# A nanobody against a bacterial nucleotidyltransferase domain

The site on this bacterial polymerase beta nucleotidyltransferase domain-containing protein sets acidic side chains beside a hydrophobic patch. A binder must cover the nonpolar surface while compensating any carboxylates it pulls away from water.

Target sequence: MAIKDTIEMVKDKIVHAVSPDKIILFGSQATGMATEESDIDMLVIWNSALNAHQRNMFLSRLFPGRDFSLDIFAFTNEESDKLKNVPGTILYEAFHNGIVIYG

Starting nanobody: QVQLQESGGGLVQPGGSLRLSCAASGFTVRLIRMRWYRQAPGEEREFVAFINGSGSDINYADSVKGRFTISRDNGKNTLYLQMNSLKPEDTAVYFCVAVDAGYYRSWGQGTQVTVSS

Modelled complex:
Amino acid sequence: MAIKDTIEMVKDKIVHAVSPDKIILFGSQATGMATEESDIDMLVIWNSALNAHQRNMFLSRLFPGRDFSLDIFAFTNEESDKLKNVPGTILYEAFHNGIVIYG
Amino acid sequence: QVQLQESGGGLVQPGGSLRLSCAASGFTVRLIRMRWYRQAPGEEREFVAFINGSGSDINYADSVKGRFTISRDNGKNTLYLQMNSLKPEDTAVYFCVAVDAGYYRSWGQGTQVTVSS
């Protein structure tokens, strides 16, 4: 499966599961330095009563036994606002260099 | 930010085993995402294995499933890769990568694994 098809499949599954406000693709896939075997990094903005551990665990369980590198970080809007302008963090990378792929 | 240092690489014959270690250090050492990658000369970097901070989410590349095991030691802030049934095609520089609790990503320098008779 081509990496772009995998990204679309991952996005669609997350959207159907939790109806997030936004999904941002970041890292090498967003900067044009990606290969077919590069990481898929996604920031998911999802306002939930679940805590951060619970949100991340829920999303990770959507892709059991996967053989591709996938990193999903689920933040509420409030949580993301605290870090999106802190240089060096993945939040800063996602918001400044990422591609919004949903929302 | 966390600093990562791999060790345990070396020369081993086909069918052999190695255990790679990745020691994490820094003033806020709590890792929430951890990975091993590998890169052979002239090839693109390849995902090998993933484990999250709690150990509840573990994944492997198809090429290593059943042969490699990722694990961690909470008391030592150390990530491991147990590599069994090694093949010549496993020859590469192996890198650990981690995201810490401050959401910074760090890369190790790599350790060479060479599988040949």

All structures are computed, and each change in binding reflects how a structure prediction model rates the interface rather than a measurement. Numbering runs sequentially along each chain, not by an antibody scheme. Each mutant is made from the parent sequence, the best binder so far.

## CDR1, CDR2 and CDR3 across the site

Arginine 33 to lysine with tyrosine 104 to methionine gives a predicted loss. In CDR1, Lys33 keeps the salt bridge to target Asp71 but no longer packs against it. In CDR3, Met104 still covers target Gly88 and Thr89. Either mutation could be responsible.

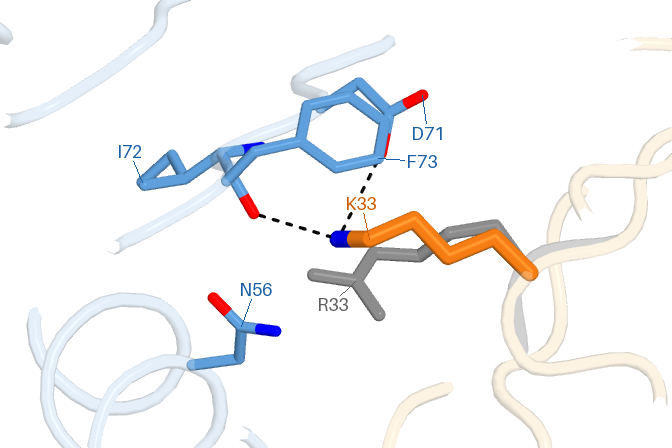
Arginine 33 to lysine, old side chain gray and new orange, with target Asp71, Ile72 and Phe73 in blue. Each close-up shows one of several predicted models, with close polar atoms joined by dashes; some don't hold up in repeat predictions, and the text doesn't count them.

Asparagine 59 to tryptophan is favored by the calculation. Asn59, in CDR2, only grazes target Arg66, whereas the indole lies along target Asp67, Phe68 and Ser69, probably burying more of that loop. Trp59 joins the parent sequence.

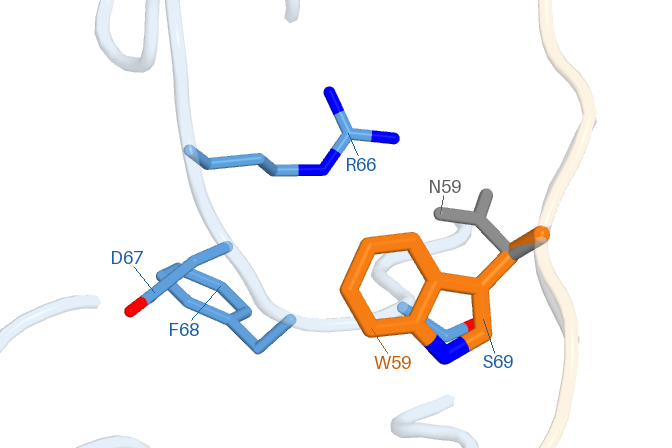
Asparagine 59 to tryptophan beside target Arg66 to Ser69, the old binder laid onto the new pose.

Arginine 33 to serine with tyrosine 104 to phenylalanine is expected to reduce affinity. Ser33 hydrogen-bonds to target Asp71 but gives up the salt bridge and the contact with target Phe73. Phe104 keeps the tyrosine's partners, which suggests, without isolating it, a cost at position 33.

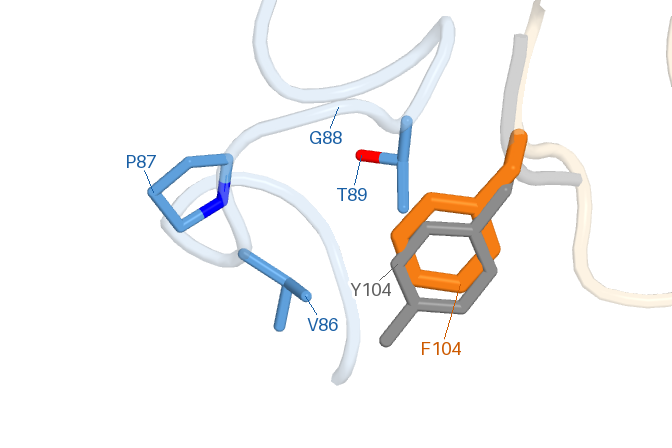
Tyrosine 104 to phenylalanine beside target Val86 to Thr89.

Tyrosine 104 to glutamine brings a large predicted loss. Gln104 reaches target Gly88 and Thr89 but no longer Val86, and binder Arg105 loses its salt bridge to target Glu93. The ring may help seat this stretch of CDR3.

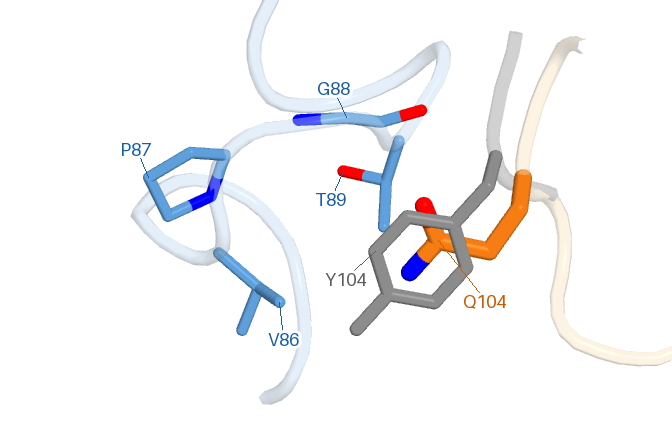
Tyrosine 104 to glutamine beside target Val86 to Thr89.

Phenylalanine 50 to histidine is disfavored. Phe50, in CDR2, brushes target Asp71, and His50 makes only glancing contact with target Asp39, Ser69 and Asp71. A polar ring may be costly here while it lacks firm hydrogen bonds.

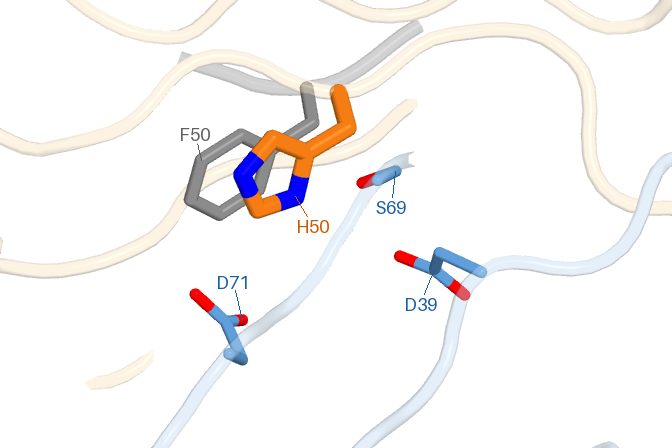
Phenylalanine 50 to histidine near target Asp39, Ser69 and Asp71.

With arginine 105 to tyrosine, affinity is expected to fall. Tyr105 keeps the backbone hydrogen bond to target Gly88 and rests against target Phe26, Ile90 and Glu93. The added packing apparently cannot replace the salt bridge to Glu93.

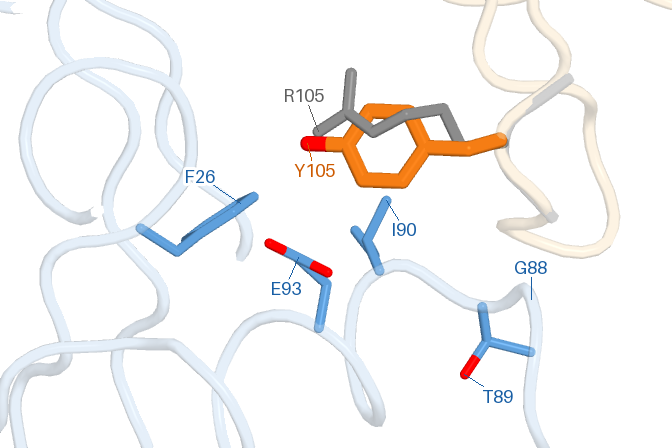
Arginine 105 to tyrosine among target Phe26, Ile90 and Glu93.

Arginine 33 to threonine is strongly disfavored. Arginine pairs with target Asp71 and leans on target Phe73, while threonine scarcely reaches either. In this parent sequence, nothing seems to make up for the shorter, neutral side chain.

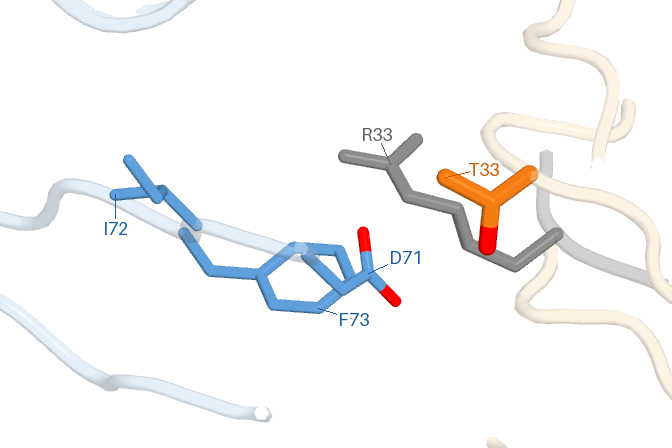
Arginine 33 to threonine beside target Asp71, Ile72 and Phe73.

Tryptophan 59 to glycine is expected to reduce affinity sharply. With no side chain, position 59 loses its hold on target Asp67, Phe68 and Ser69, supporting the idea that covering this loop matters.

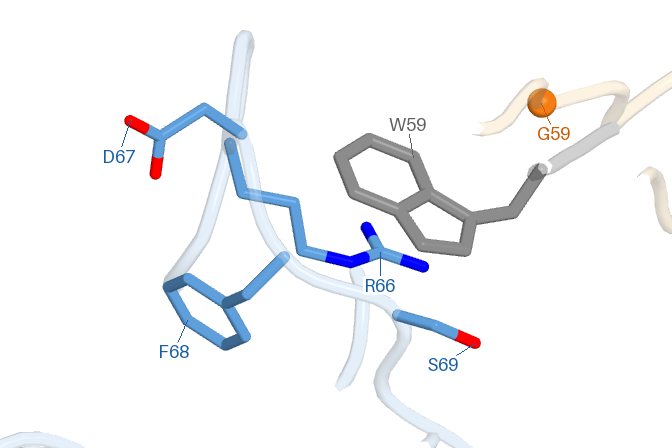
Tryptophan 59 to glycine beside target Arg66 to Ser69.

Tyrosine 103 to isoleucine with tyrosine 104 to isoleucine gives a large predicted loss. In the parent sequence, Tyr103 sits against target Phe73, Phe75, Leu83 and Ile90, and Tyr104 covers the adjoining loop. The mutant cannot be placed reliably, so its contacts are unknown; hydrophobicity alone seems insufficient for this pair.

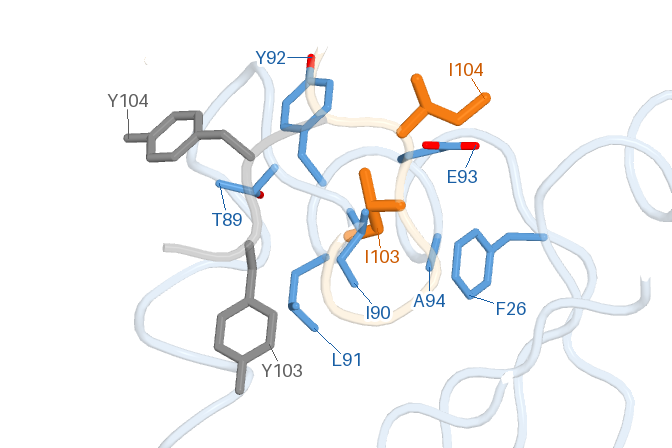
Tyrosines 103 and 104 to isoleucine, laid onto the earlier pose near target Thr89 to Ala94.

Phenylalanine 50 to leucine with aspartate 57 to glutamate is disfavored by the calculation. Leu50 stays as loosely engaged as Phe50, and Glu57 preserves the salt bridge to target Arg66. The contacts do not explain this result.

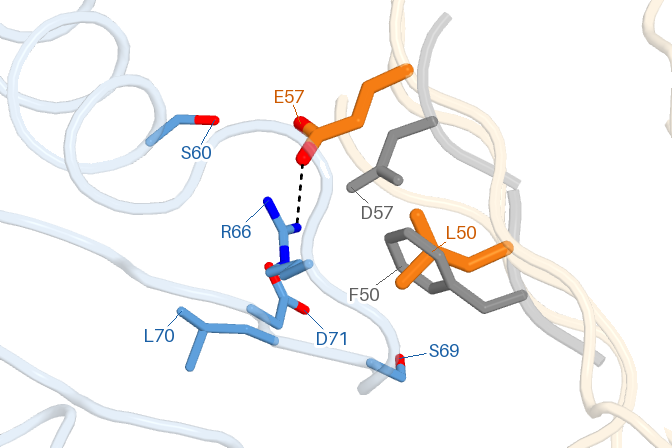
Phenylalanine 50 to leucine and aspartate 57 to glutamate near target Arg66, Ser69 and Asp71.

## The target's aspartate cluster and Phe73

Arginine 35 to lysine is expected to enhance affinity. In CDR1, Arg35 forms salt bridges with target Asp39, Asp41 and Asp71, and Lys35 keeps those to Asp39 and Asp41. Binder Phe47 and Val99 gain contact with target Ser69 and Phe73 respectively, so the slimmer cation may let its neighbors settle closer. Lys35 is carried forward.

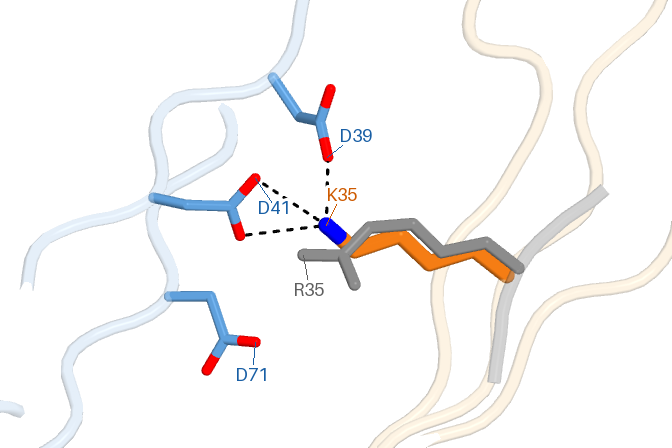
Arginine 35 to lysine among target Asp39, Asp41 and Asp71.

Valine 99 to proline produces a large predicted loss. Val99, in CDR3, touches target Phe73 and Ile90, but the mutant has no dependable binding geometry. Proline removes a backbone NH and restricts the chain, which could distort the loop.

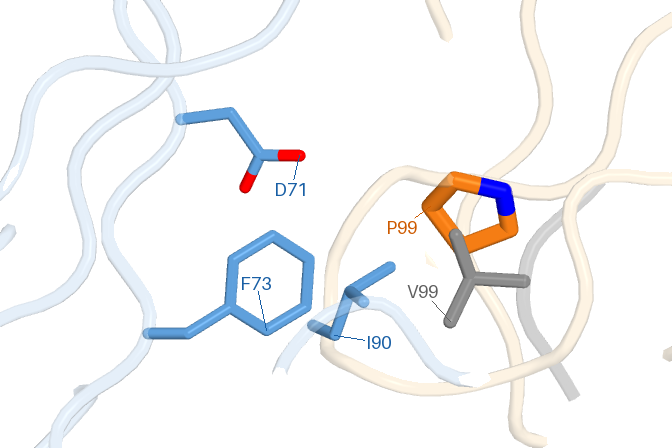
Valine 99 to proline, laid onto the earlier pose near target Asp71, Phe73 and Ile90.

Arginine 33 to serine with phenylalanine 50 to histidine yields a predicted gain. Ser33 trades the salt bridge to target Asp71 for a hydrogen bond, and His50 adds hydrogen bonds to target Ser69 and Asp71, which phenylalanine cannot make. Binder Lys35 now pairs with Asp71 too, while binder Ile32 meets target Phe73.

Both mutations appear in earlier disfavored mutants, where the binder still has Arg35. Serine may make room for histidine while lysine takes over the charge pairing, though these contributions are not separated. Both enter the parent sequence.

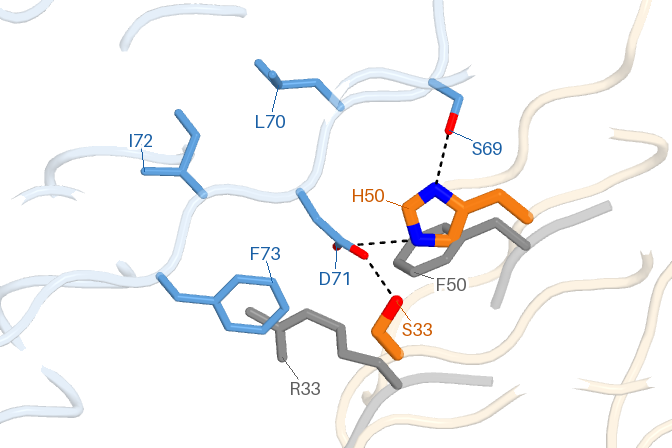
Arginine 33 to serine and phenylalanine 50 to histidine beside target Ser69 to Phe73.

## CDR3 and the hydrophobic patch

Arginine 105 to histidine is strongly disfavored. Arg105 bridges target Asp41 and Glu93, and a shorter, mostly neutral histidine probably cannot do so. The modelled placement is too uncertain to show new contacts.

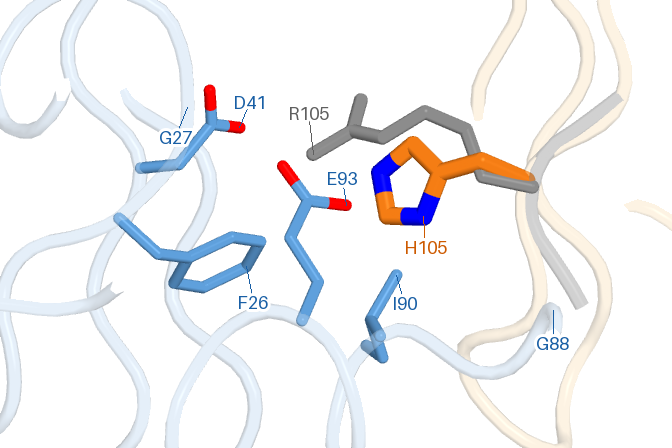
Arginine 105 to histidine, laid onto the earlier pose near target Asp41, Ile90 and Glu93.

For tyrosine 103 to glycine, the predicted loss is large. The backbone hydrogen bond to target Ile90 survives, but packing against target Phe73, Phe75, Leu83 and Ile90 disappears. This points to the side chain as a hydrophobic anchor.

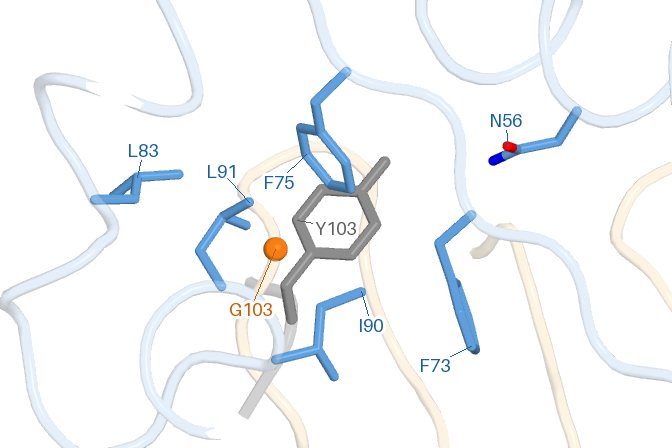
Tyrosine 103 to glycine among target Phe73, Phe75, Leu83 and Ile90.

Alanine 101 to serine leaves predicted affinity about the same. Neither residue makes lasting contact with the target, so the hydroxyl presumably has little to act on. The parent sequence keeps Ala101.

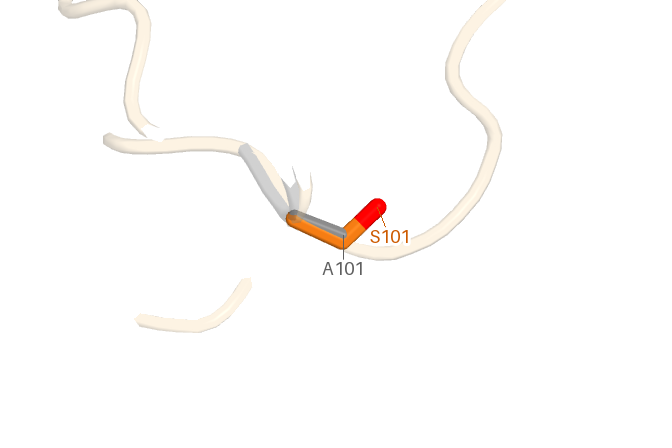
Alanine 101 to serine, with no target residue close enough to draw.

Tyrosine 103 to arginine with tyrosine 104 to alanine is expected to reduce affinity greatly. No trustworthy pose emerges. Bringing a charge to the hydrophobic patch and removing the ring from target Val86, Gly88 and Thr89 could each contribute.

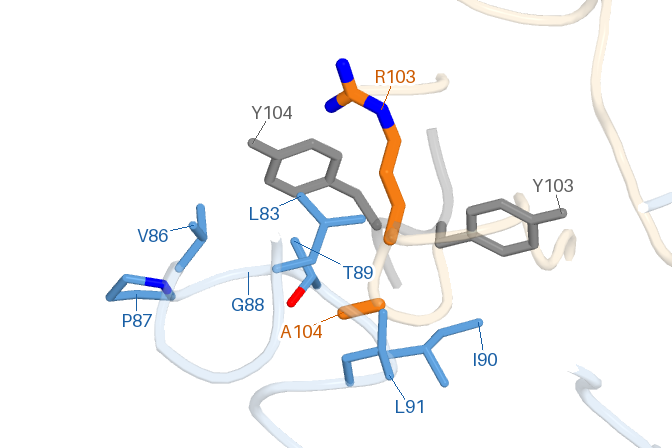
Tyrosine 103 to arginine and tyrosine 104 to alanine near target Leu83, Val86 and Ile90.

Arginine 105 to lysine is neutral in the calculation. Lys105 loses the salt bridge to target Asp41 but retains the one to Glu93, along with the contacts to target Gly88 and Ile90. A long cation reaching Glu93 appears sufficient. Arg105 stays.

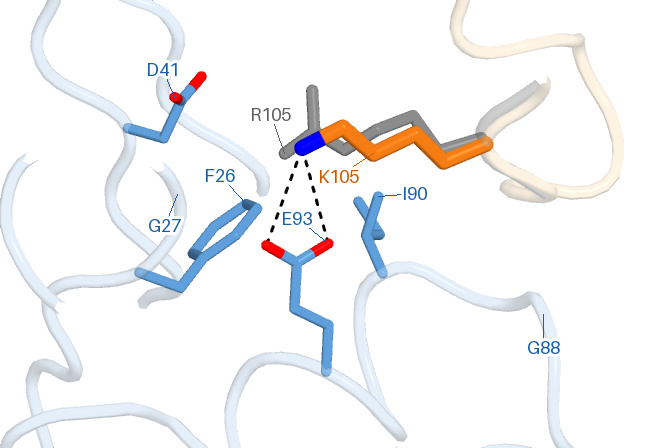
Arginine 105 to lysine near target Asp41, Gly88, Ile90 and Glu93.

## CDR2 and the target's Arg66 loop

Tryptophan 59 to glutamine makes little predicted difference. Gln59 still lies along target Asp67, Phe68 and Ser69, and hydrogen-bonds to the backbone of target Arg66 instead of Phe68. Reach seems to matter more than aromaticity. Trp59 is retained.

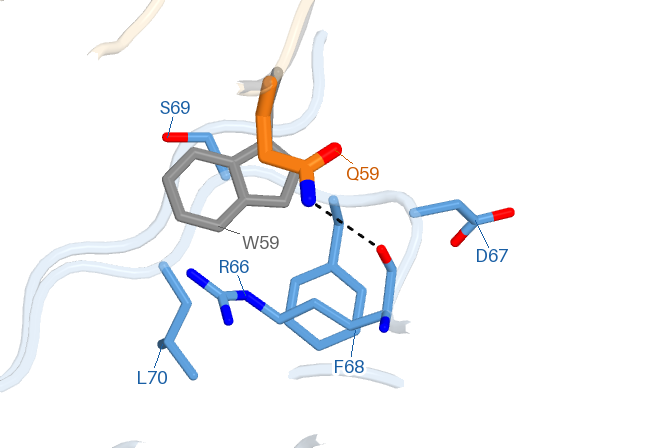
Tryptophan 59 to glutamine beside target Arg66 to Leu70.

## The whole interface

The best design combines arginine 33 to serine, arginine 35 to lysine, phenylalanine 50 to histidine and asparagine 59 to tryptophan. It shows a large predicted gain over the start, with a confidently modelled interface.

Final nanobody: QVQLQESGGGLVQPGGSLRLSCAASGFTVRLISMKWYRQAPGEEREFVAHINGSGSDIWYADSVKGRFTISRDNGKNTLYLQMNSLKPEDTAVYFCVAVDAGYYRSWGQGTQVTVSS

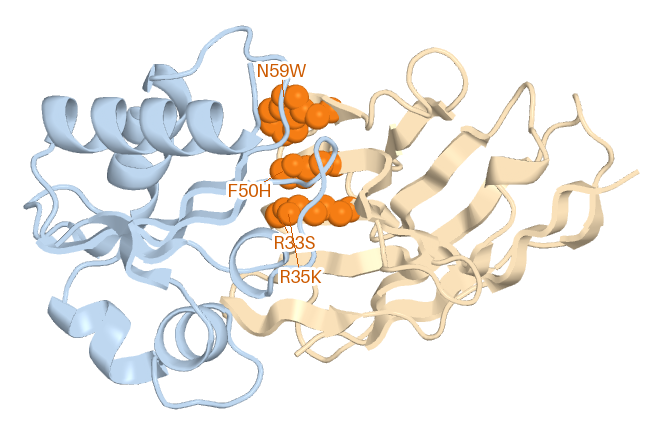
The final complex, target pale blue and binder pale orange, with side chains that differ from the start as orange spheres.

On the target's hydrophobic patch and neighboring loop, the predictions favor binder Tyr103 and Tyr104, supported by Val99, with arginine or lysine at 105 reaching target Glu93. At the aspartate cluster they favor binder Lys35 for charge, with Ser33 and His50 together donating hydrogen bonds to target Asp71. Binder position 59 does best with a side chain long enough to lie along target Asp67 to Ser69, such as tryptophan or glutamine.

The predictions argue against stripping the rings from binder positions 103 and 104, and against proline at 99, glycine at 59 or an uncharged residue at 105. They also disfavor shortening residue 33 unless its neighbors take over the contacts with target Asp71.